# Editing a minibinder against a Thermococcus DUF4065 protein

The target was a DUF4065 domain-containing protein from Thermococcus.

Target sequence: MVWDELTPEQRELLVEQYLILLIGVVDTPIPTNLHLHKEFFILRNVAPDLSKIIKFEKHMYGPYSPDLNEALKNPVYYPEAFEFYVEDLPLVKRMITKISLTSEGRAVFRKLTEEYSHEESFKEFLAIAKAIRLMYDSLSVEELLLLIYSTFKDWTKYSSVYTSLMAPSRRKRLAYELYRKGIISKSKYQEILEAKP

Starting binder: RRYRRVRSLDGDPDYGDDRDDRERRERRDRRQRRREQRDSIDDLGPYMAVNFLRKYGGGLRERFERVIDKTSDGEEMIELYEEFKNS

In silico complex, binder last:
């Protein structure tokens, strides 16, 4: 089978299933759309063959995948799997979107995990996805962005917020929170403080 | 209540979609038409995520270790991974 030549149908099914898996490994919603994209981006770096399915672009808020958004907004194979909790922030003209599975989506998640729980690579993927979710869901958007940019520096090219995050006092506060939360090592903390904007 | 529950997402202003509204509408219409005409999931069975990971998922542990050494405190992440893998 040649995965480099996936049909649109095959790719859409896989994207929807990977979304169900990443959302479903933790019972709480993904806290924001930014968290979804950044956590999936980290997962993609662990499983690089996912780049054949889900394309990421450099964006003004870091790594961004239109494939993820389109699957969430217009699912083809699991049209009832996803639900959202939306909070409008009119003073700053923004919208926070938490992402969750419906009962139908949770049923799909359970079927996949129960039926294939003995498959070694599937178990490893779920464990990795769950670790990523539990570690990074607790970060603020700014903390997560600083972590991504300090680690994946090529992905800052089109960022509208990178220079602001790297301002000395802001960088110090955010990096300290990452260190205090056990997210980064002391060595990484020092590296962030000493990095050139 | 600070949030409202919805089953359809019309965009995320945090990211801003730079594409033309016409292009977005056309993509959505194509996916909706495909959704209405879709074949059974069973017809696509070989391309399920489980089969993809079975074929291409080798070395996930080693790659995870390399990624978390770049981003975070690797010992804690590996302990969480081991706990979840064995649960």
């Amino acid at each position: 089978m040649v995965w480099d030549e996936l049909t649109p149908e095959q790719r859409e099914l896989l994207v929807e299933q990977y979304l169900i898996l990443l959302i479903g490994v933790v019972d709480t919603p993904i806290p924001t759309n930014l968290h979804l994209h950044k956590e999936f981006f980290i997962l993609r770096n662990v499983a690089p063959d996912l780049s054949k399915i889900i394309k990421f672009e450099k964006h003004m808020y870091g790594p961004y995948s239109p494939d993820l958004n389109e699957a969430l907004k217009n699912p083809v194979y699991y049209p009832e799997a996803f639900e959202f909790y939306v909070e409008d922030l009119p003073l700053v003209k923004r919208m926070i979107t938490k992402i969750s599975l419906t009962s139908e989506g949770r049923a799909v998640f359970r079927k996949l995990t129960e039926e294939y729980s003995h498959e070694e690579s599937f178990k490893e993927f779920l464990a990795i996805a769950k670790a990523i979710r539990l570690m990074y869901d607790s970060l603020s958007v700014e903390e997560l962005l600083l972590l991504i940019y300090s680690t994946f520096k090529d992905w800052t090219k089109y960022s509208s917020v990178y220079t602001s995050l790297m301002a000395p006092s802001r960088r110090k506060r955010l990096a300290y929170e990452l260190y205090r939360k056990g997210i980064i090592s002391k060595s990484k903390y020092q590296e962030i403080l000493e990095a050139k904007p | 209540r600070r949030y409202r529950r919805v089953r359809s997402l019309d965009g995320d202003p945090d990211y801003g979609d730079d594409r033309d509204d016409r292009e977005r509408r056309e993509r959505r219409d194509r996916r909706q038409r495909r959704r209405e005409q879709r074949d059974s999931i069973d017809d696509l069975g070989p391309y399920m995520a489980v089969n993809f990971l079975r074929k291409y998922g080798g070395g996930l542990r080693e790659r995870f270790e390399r990624v978390i050494d770049k981003t975070s405190d690797g010992e804690e992440m590996i302990e969480l991974y081991e706990e979840f893998k064995n649960s």

Every structure and binding outcome here was computed, and nothing was measured.

1. The first round put phenylalanine in place of binder Arg54, which formed a salt bridge with target Glu119, and histidine in place of Leu80, which grazed target Ala131 and Met135. With these introduced, predicted affinity fell sharply, and the starting binder remained the parent sequence. No reliable bound structure emerged; losing the charge pair or placing a polar ring in nonpolar surroundings could have been responsible.

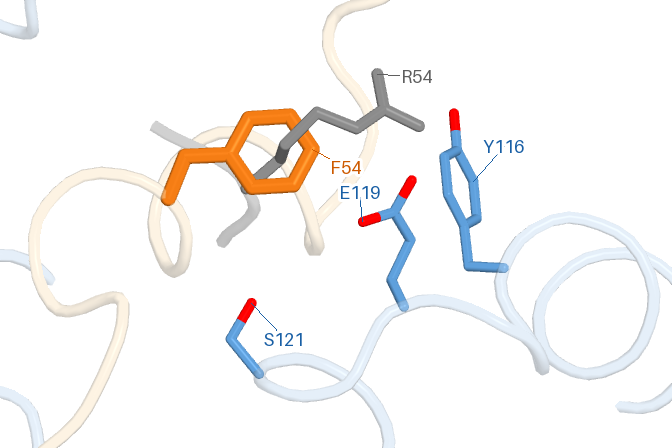
Phenylalanine (orange) in place of Arg54 (gray), with target Tyr116, Glu119 and Ser121 in blue. Dashes in these pictures mark polar contacts in a single prediction; the text counts only contacts that most of the models share.

2. Tyrosine replaced Arg31, which paired with target Glu12 and Glu16; phenylalanine replaced Leu60, which lay against target Val46, Ala47 and Phe125; and histidine replaced Tyr81, which covered target Ala127 and Ile128. The variant greatly reduced predicted binding and was dropped. It could not be placed on the target with confidence, leaving lost salt bridges, crowding and poorer hydrophobic packing all plausible.

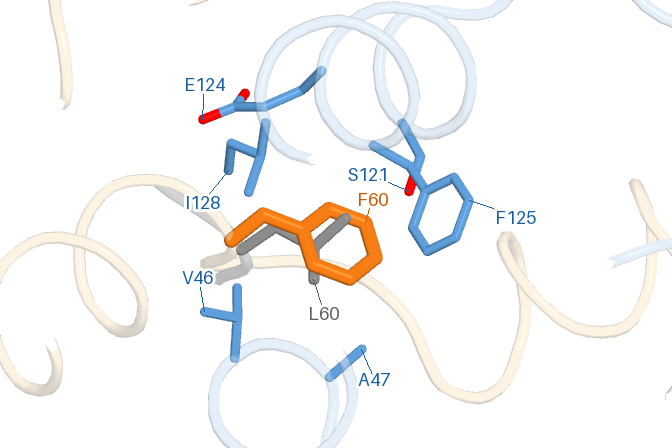
Phenylalanine in place of Leu60, with target Val46, Ala47, Glu124 and Phe125.

3. Serine replaced Met48, which brushed target Leu14 and Gln17; valine replaced Ala49, against target Gln17 and Tyr18; and tyrosine replaced binder Phe84, against target Ala127, Lys130, Ala131 and Leu134. Modelled engagement was comparable to that of the parent sequence, which was retained. Val49 reached target Leu21, while Tyr84 lost target Ala131 and Leu134, so gains and losses may have cancelled.

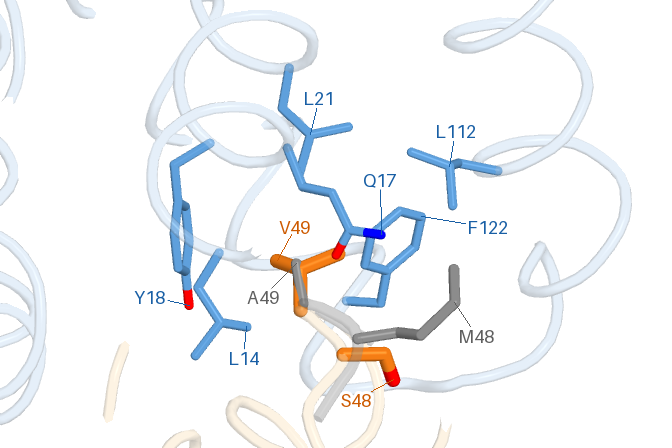
Valine in place of Ala49 and serine in place of Met48, with target Gln17, Tyr18 and Leu21.

4. Proline replaced Asp39, which had no steady partner, and histidine replaced the lightly engaged Met48. Methionine replaced Thr71, which hydrogen-bonded to target Tyr136 and touched Thr151 and Phe152. Predicted affinity rose, and this became the parent sequence. Met71 traded the hydrogen bond for added packing against target Ile42, Tyr136 and Leu147, suggesting that this hydrophobic pocket suited a longer nonpolar chain. However, Pro39 also met target Glu9 and Tyr77, and His48 met target Tyr116, so the credit could not be assigned.

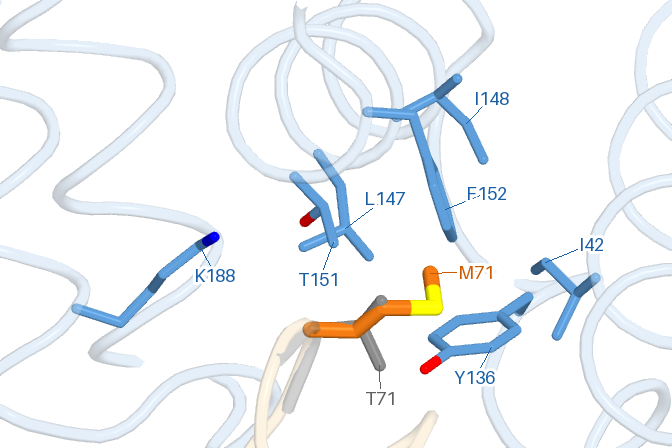
Methionine in place of Thr71, with target Ile42, Tyr136, Leu147, Thr151 and Phe152.

5. Serine went in place of Gly16, which made no lasting contact, and methionine in place of Ile41, which rested on target Tyr77 and Tyr78. This did essentially nothing to predicted binding and was not kept. Met41 held both tyrosines and added target Leu13; apparently either aliphatic chain served this aromatic patch.

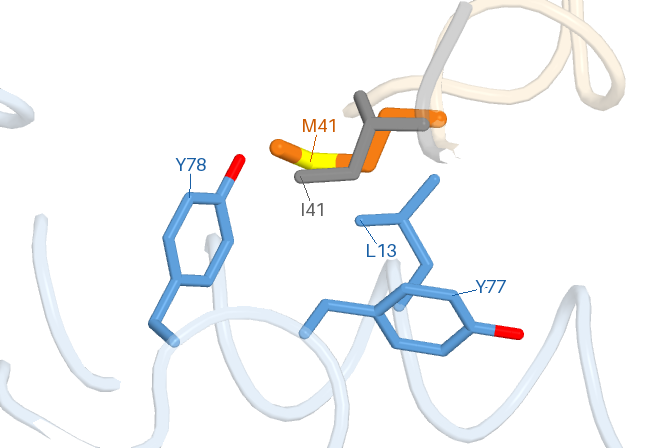
Methionine in place of Ile41, with target Leu13, Tyr77 and Tyr78.

6. Glutamate replaced Val6, which paired backbones with target Phe84, and tryptophan replaced Leu44, against target Glu9, Leu13 and Tyr77. Computed engagement was similar, and the parent sequence stood. Glu6 kept the backbone bond, which needs no particular side chain, and Trp44 added target Gln10, so that site seemed to accept bulk.

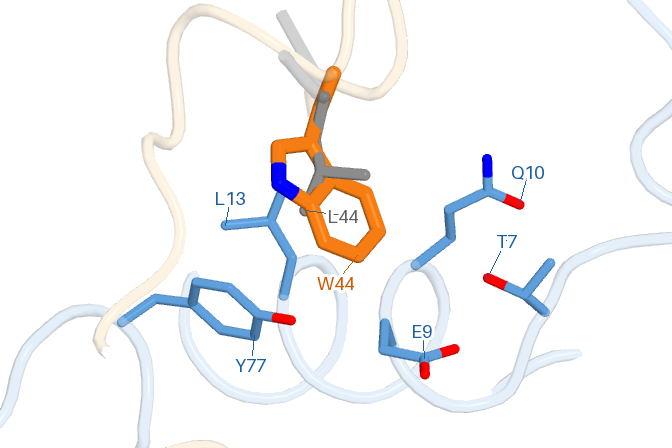
Tryptophan in place of Leu44, with target Glu9, Gln10, Leu13 and Tyr77.

7. Tryptophan replaced Tyr3, which lay across target Tyr85, Val86, Glu87 and Lys98, and leucine replaced Phe64, against target Val46, Ile128 and Ile132. Predicted affinity held steady, and neither edit was retained. Trp3 gained target Ile96 while the shorter Leu64 lost target Ile132, perhaps an even trade.

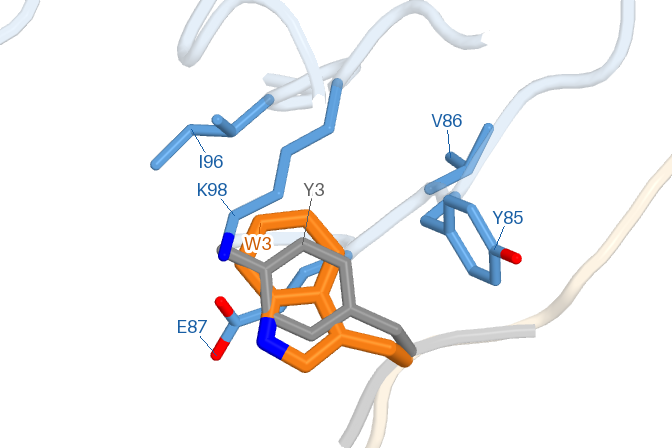
Tryptophan in place of Tyr3, with target Tyr85, Glu87, Ile96 and Lys98.

8. Arginine replaced that same Tyr3, and isoleucine replaced Leu53, which sat among target Tyr18, Phe122 and Phe125. The pair left predicted binding about where it was and was set aside. Ile53 kept those aromatic neighbours. Arg3 formed a salt bridge with target Glu87, possibly offset by lost packing and repulsion from target Lys98.

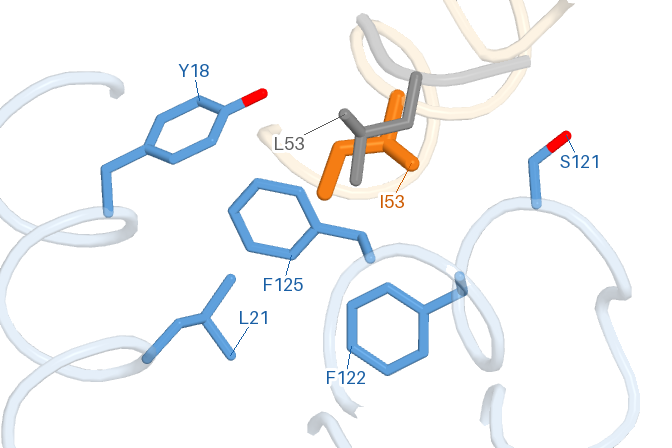
Isoleucine in place of Leu53, with target Tyr18, Phe122 and Phe125.

9. Aspartate replaced Gly11, which had no steady contact, and tyrosine replaced Lys85, which paired with target Glu120 and touched Lys123 and Glu124. Modelled engagement improved, and both edits were carried forward. Binder Tyr85 gave up the salt bridge but kept the packing, and its backbone hydrogen-bonded to target Lys123. Asp11 only grazed target Lys73, although binder Asp12 now formed a salt bridge with it. Either region could have supplied the gain.

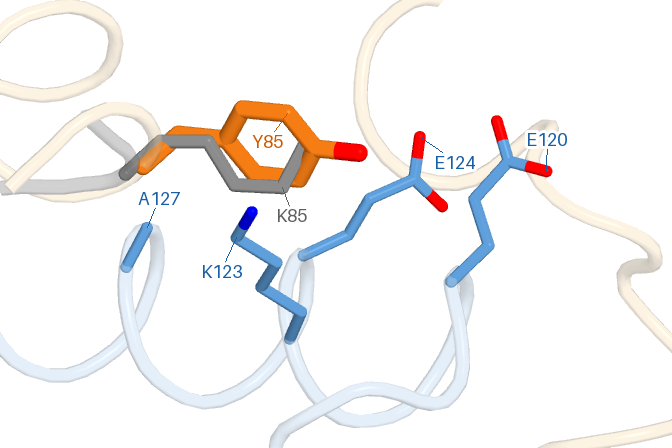
Tyrosine in place of Lys85, with target Glu120, Lys123 and Glu124.

10. Valine replaced Tyr3 beside the target's strand; serine replaced His48, by now against target Leu112, Tyr116 and Phe122; and asparagine replaced Asp73, backbone-bonded to target Ile183. Predicted affinity stayed level, so the parent sequence remained. Val3 still touched target Tyr85 and Glu87, and Asn73 kept the backbone bond. Ser48 lost the histidine's contacts, suggesting that they were dispensable.

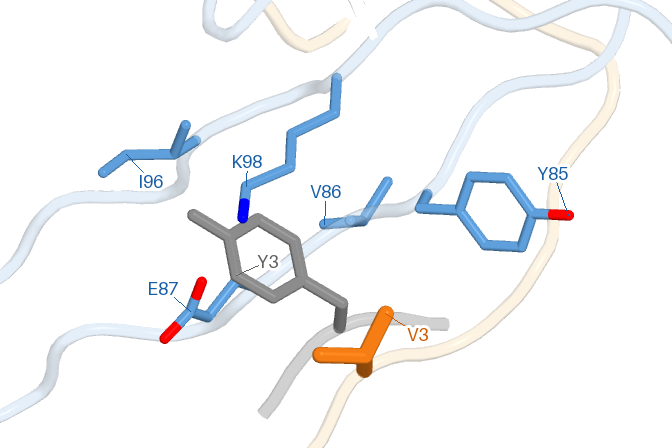
Valine in place of Tyr3, with target Tyr85, Val86, Glu87 and Lys98.

11. Tyrosine replaced Arg4, which paired backbones with target Val86 and charges with Asp88. Arginine replaced Gly58, backbone-bonded to target Ser121, and asparagine replaced Glu76, against target Met135. The variant made little difference to computed binding and was not adopted. Those polar bonds disappeared, but Asn76 hydrogen-bonded to the backbone of target Gly182, and new salt bridges from the binder's first helix may have compensated.

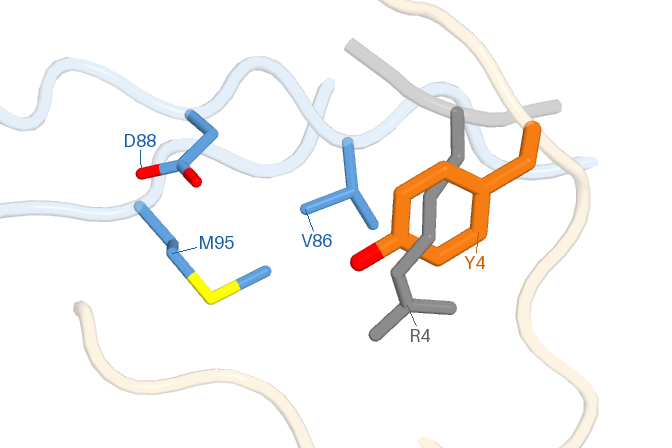
Tyrosine in place of Arg4, with target Val86, Asp88 and Met95.

12. Glutamine replaced Ala49, whose backbone bonded to target Gln17 and Tyr18. Aspartates replaced Glu76, against target Met135, and Tyr81, against target Glu124, Ala127 and Ile128. Predicted engagement was far poorer, and the edits were discarded. Gln49 only skimmed the target, and neither aspartate held a contact. Glutamine may have been too long for a close approach, and Asp81 probably suited neither the nonpolar patch nor the nearby acid.

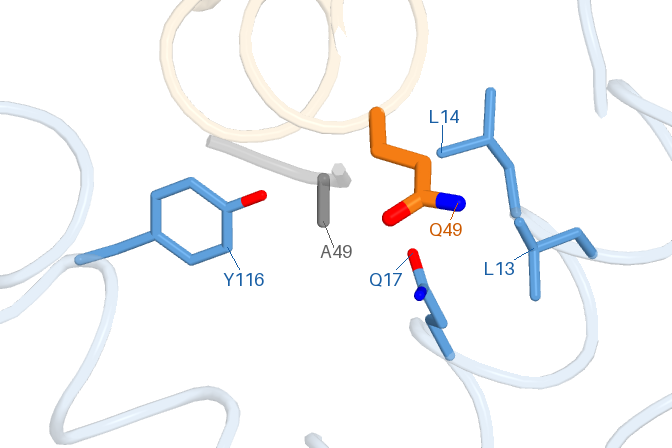
Glutamine in place of Ala49, with the old binder laid onto the new pose beside target Leu14, Gln17 and Tyr116.

13. Glutamate replaced Pro39, which touched target Glu9. Tyrosine replaced binder Phe84 and lysine replaced binder Tyr85, which together lay along the target helix from Lys123 to Leu134. Predicted affinity fell, and the parent sequence stayed. Glu39 found no partner, Tyr84 again lost target Ala131 and Leu134, and Lys85 regained target Glu120. Since Tyr84 had been tolerated in round 3, the other edits seemed likelier causes, though neither was isolated.

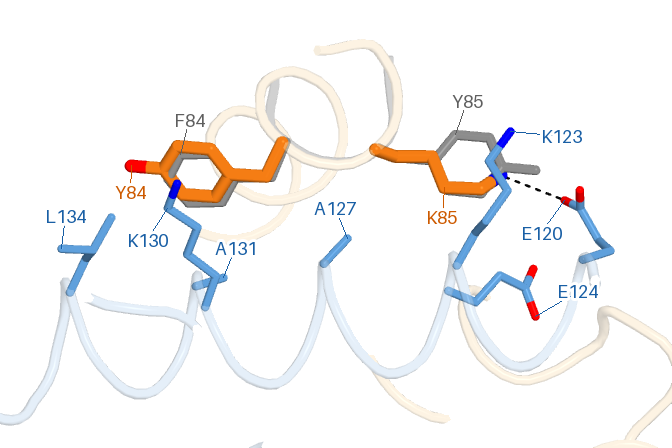
Lysine in place of Tyr85 and tyrosine in place of Phe84, with target Glu120, Lys123, Ala127 and Leu134.

14. Glutamine replaced Asp14, which hydrogen-bonded to the backbone of target Asn33 and Thr97; tyrosine replaced Leu44, against target Glu9, Leu13 and Tyr77; and leucine replaced Arg63, against target Val46. These did essentially nothing to predicted binding and were not kept. Tyr44 retained target Leu13 and Tyr77, and Leu63 retained target Val46. Gln14 disengaged, suggesting that this loop contact mattered little.

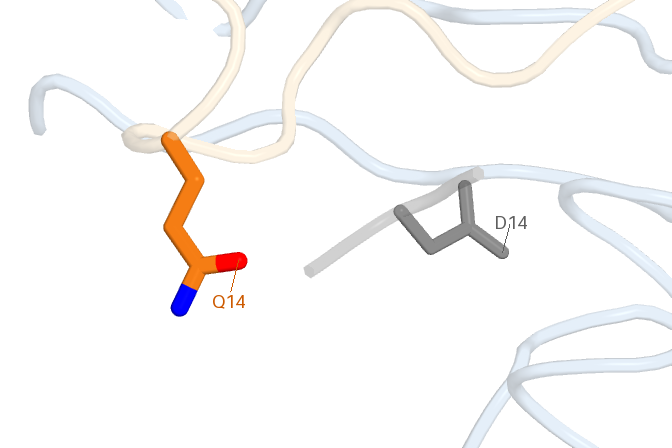
Glutamine in place of Asp14, with the old binder laid onto the new pose and no target residue near enough to draw.

15. Proline replaced Asp21, which had no steady contact; glycine replaced Ile68, which grazed target Tyr136; and lysine replaced Glu76, against target Met135. Modelled engagement improved, and the edits were kept. Pro21 and Gly68 held no target contact, and Lys76 merely brushed target Gly182, so their contacts did not explain the gain. Elsewhere, binder Tyr47 and Asn51 settled against target Trp3, possibly reflecting an indirect adjustment.

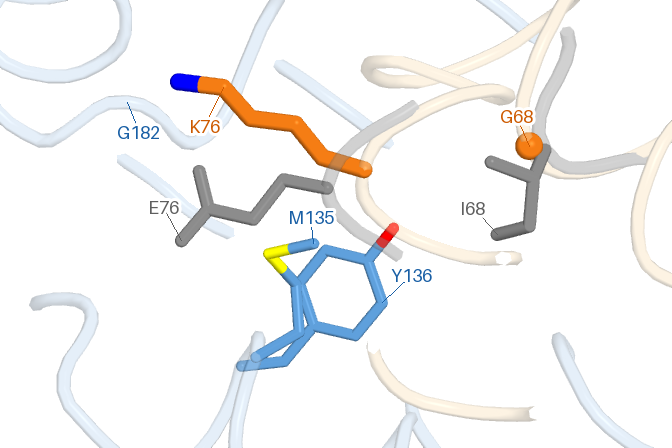
Lysine in place of Glu76 and glycine in place of Ile68, with target Met135, Tyr136 and Gly182.

The best design combined the edits of rounds 4, 9 and 15. It had a confidently modelled interface and was predicted to bind far better than the starting binder.

Final binder: RRYRRVRSLDDDPDYGDDRDPRERRERRDRRQRRREQRPSIDDLGPYHAVNFLRKYGGGLRERFERVGDKMSDGEKMIELYEEFYNS

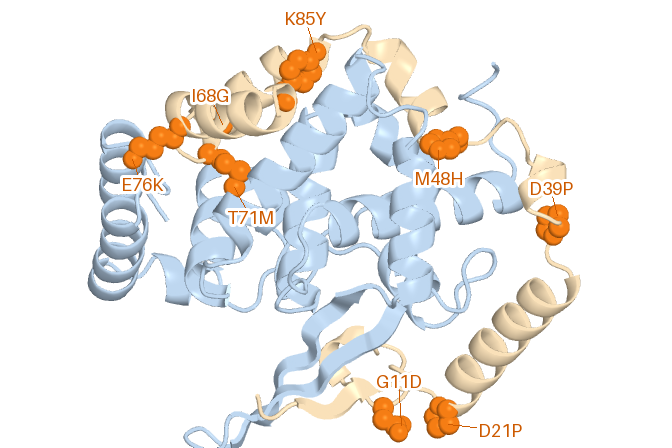
The final complex, with the target pale blue, the binder pale orange and the side chains that differ from the start as orange spheres.

The predictions favored broad hydrophobic coverage of the target's helices. Binder Leu53, Leu60 and Phe64 covered the surface around target Tyr18, Val46, Phe125 and Ile128, while Ile41 and Leu44 covered target Leu13 and Tyr77, with room for larger rings at 44. Improved designs carried methionine at binder position 71, reaching target Ile42 and Leu147, along with proline at 39 and aromatics at 81, 84 and 85, although no edit was tested alone. The binder's strand, paired with target Phe84 and Val86, accepted varied side chains, as did position 48.

The predictions also favored keeping binder position 49 small and retaining Arg54 opposite target Glu119. The clearest thing to avoid was a smaller polar residue in place of Tyr81, which featured in two of the large losses. Glutamine at binder position 49, histidine at 80, and aromatic rings at 31, 54 or 60 were also suspect, each having appeared in a combination predicted to bind much worse.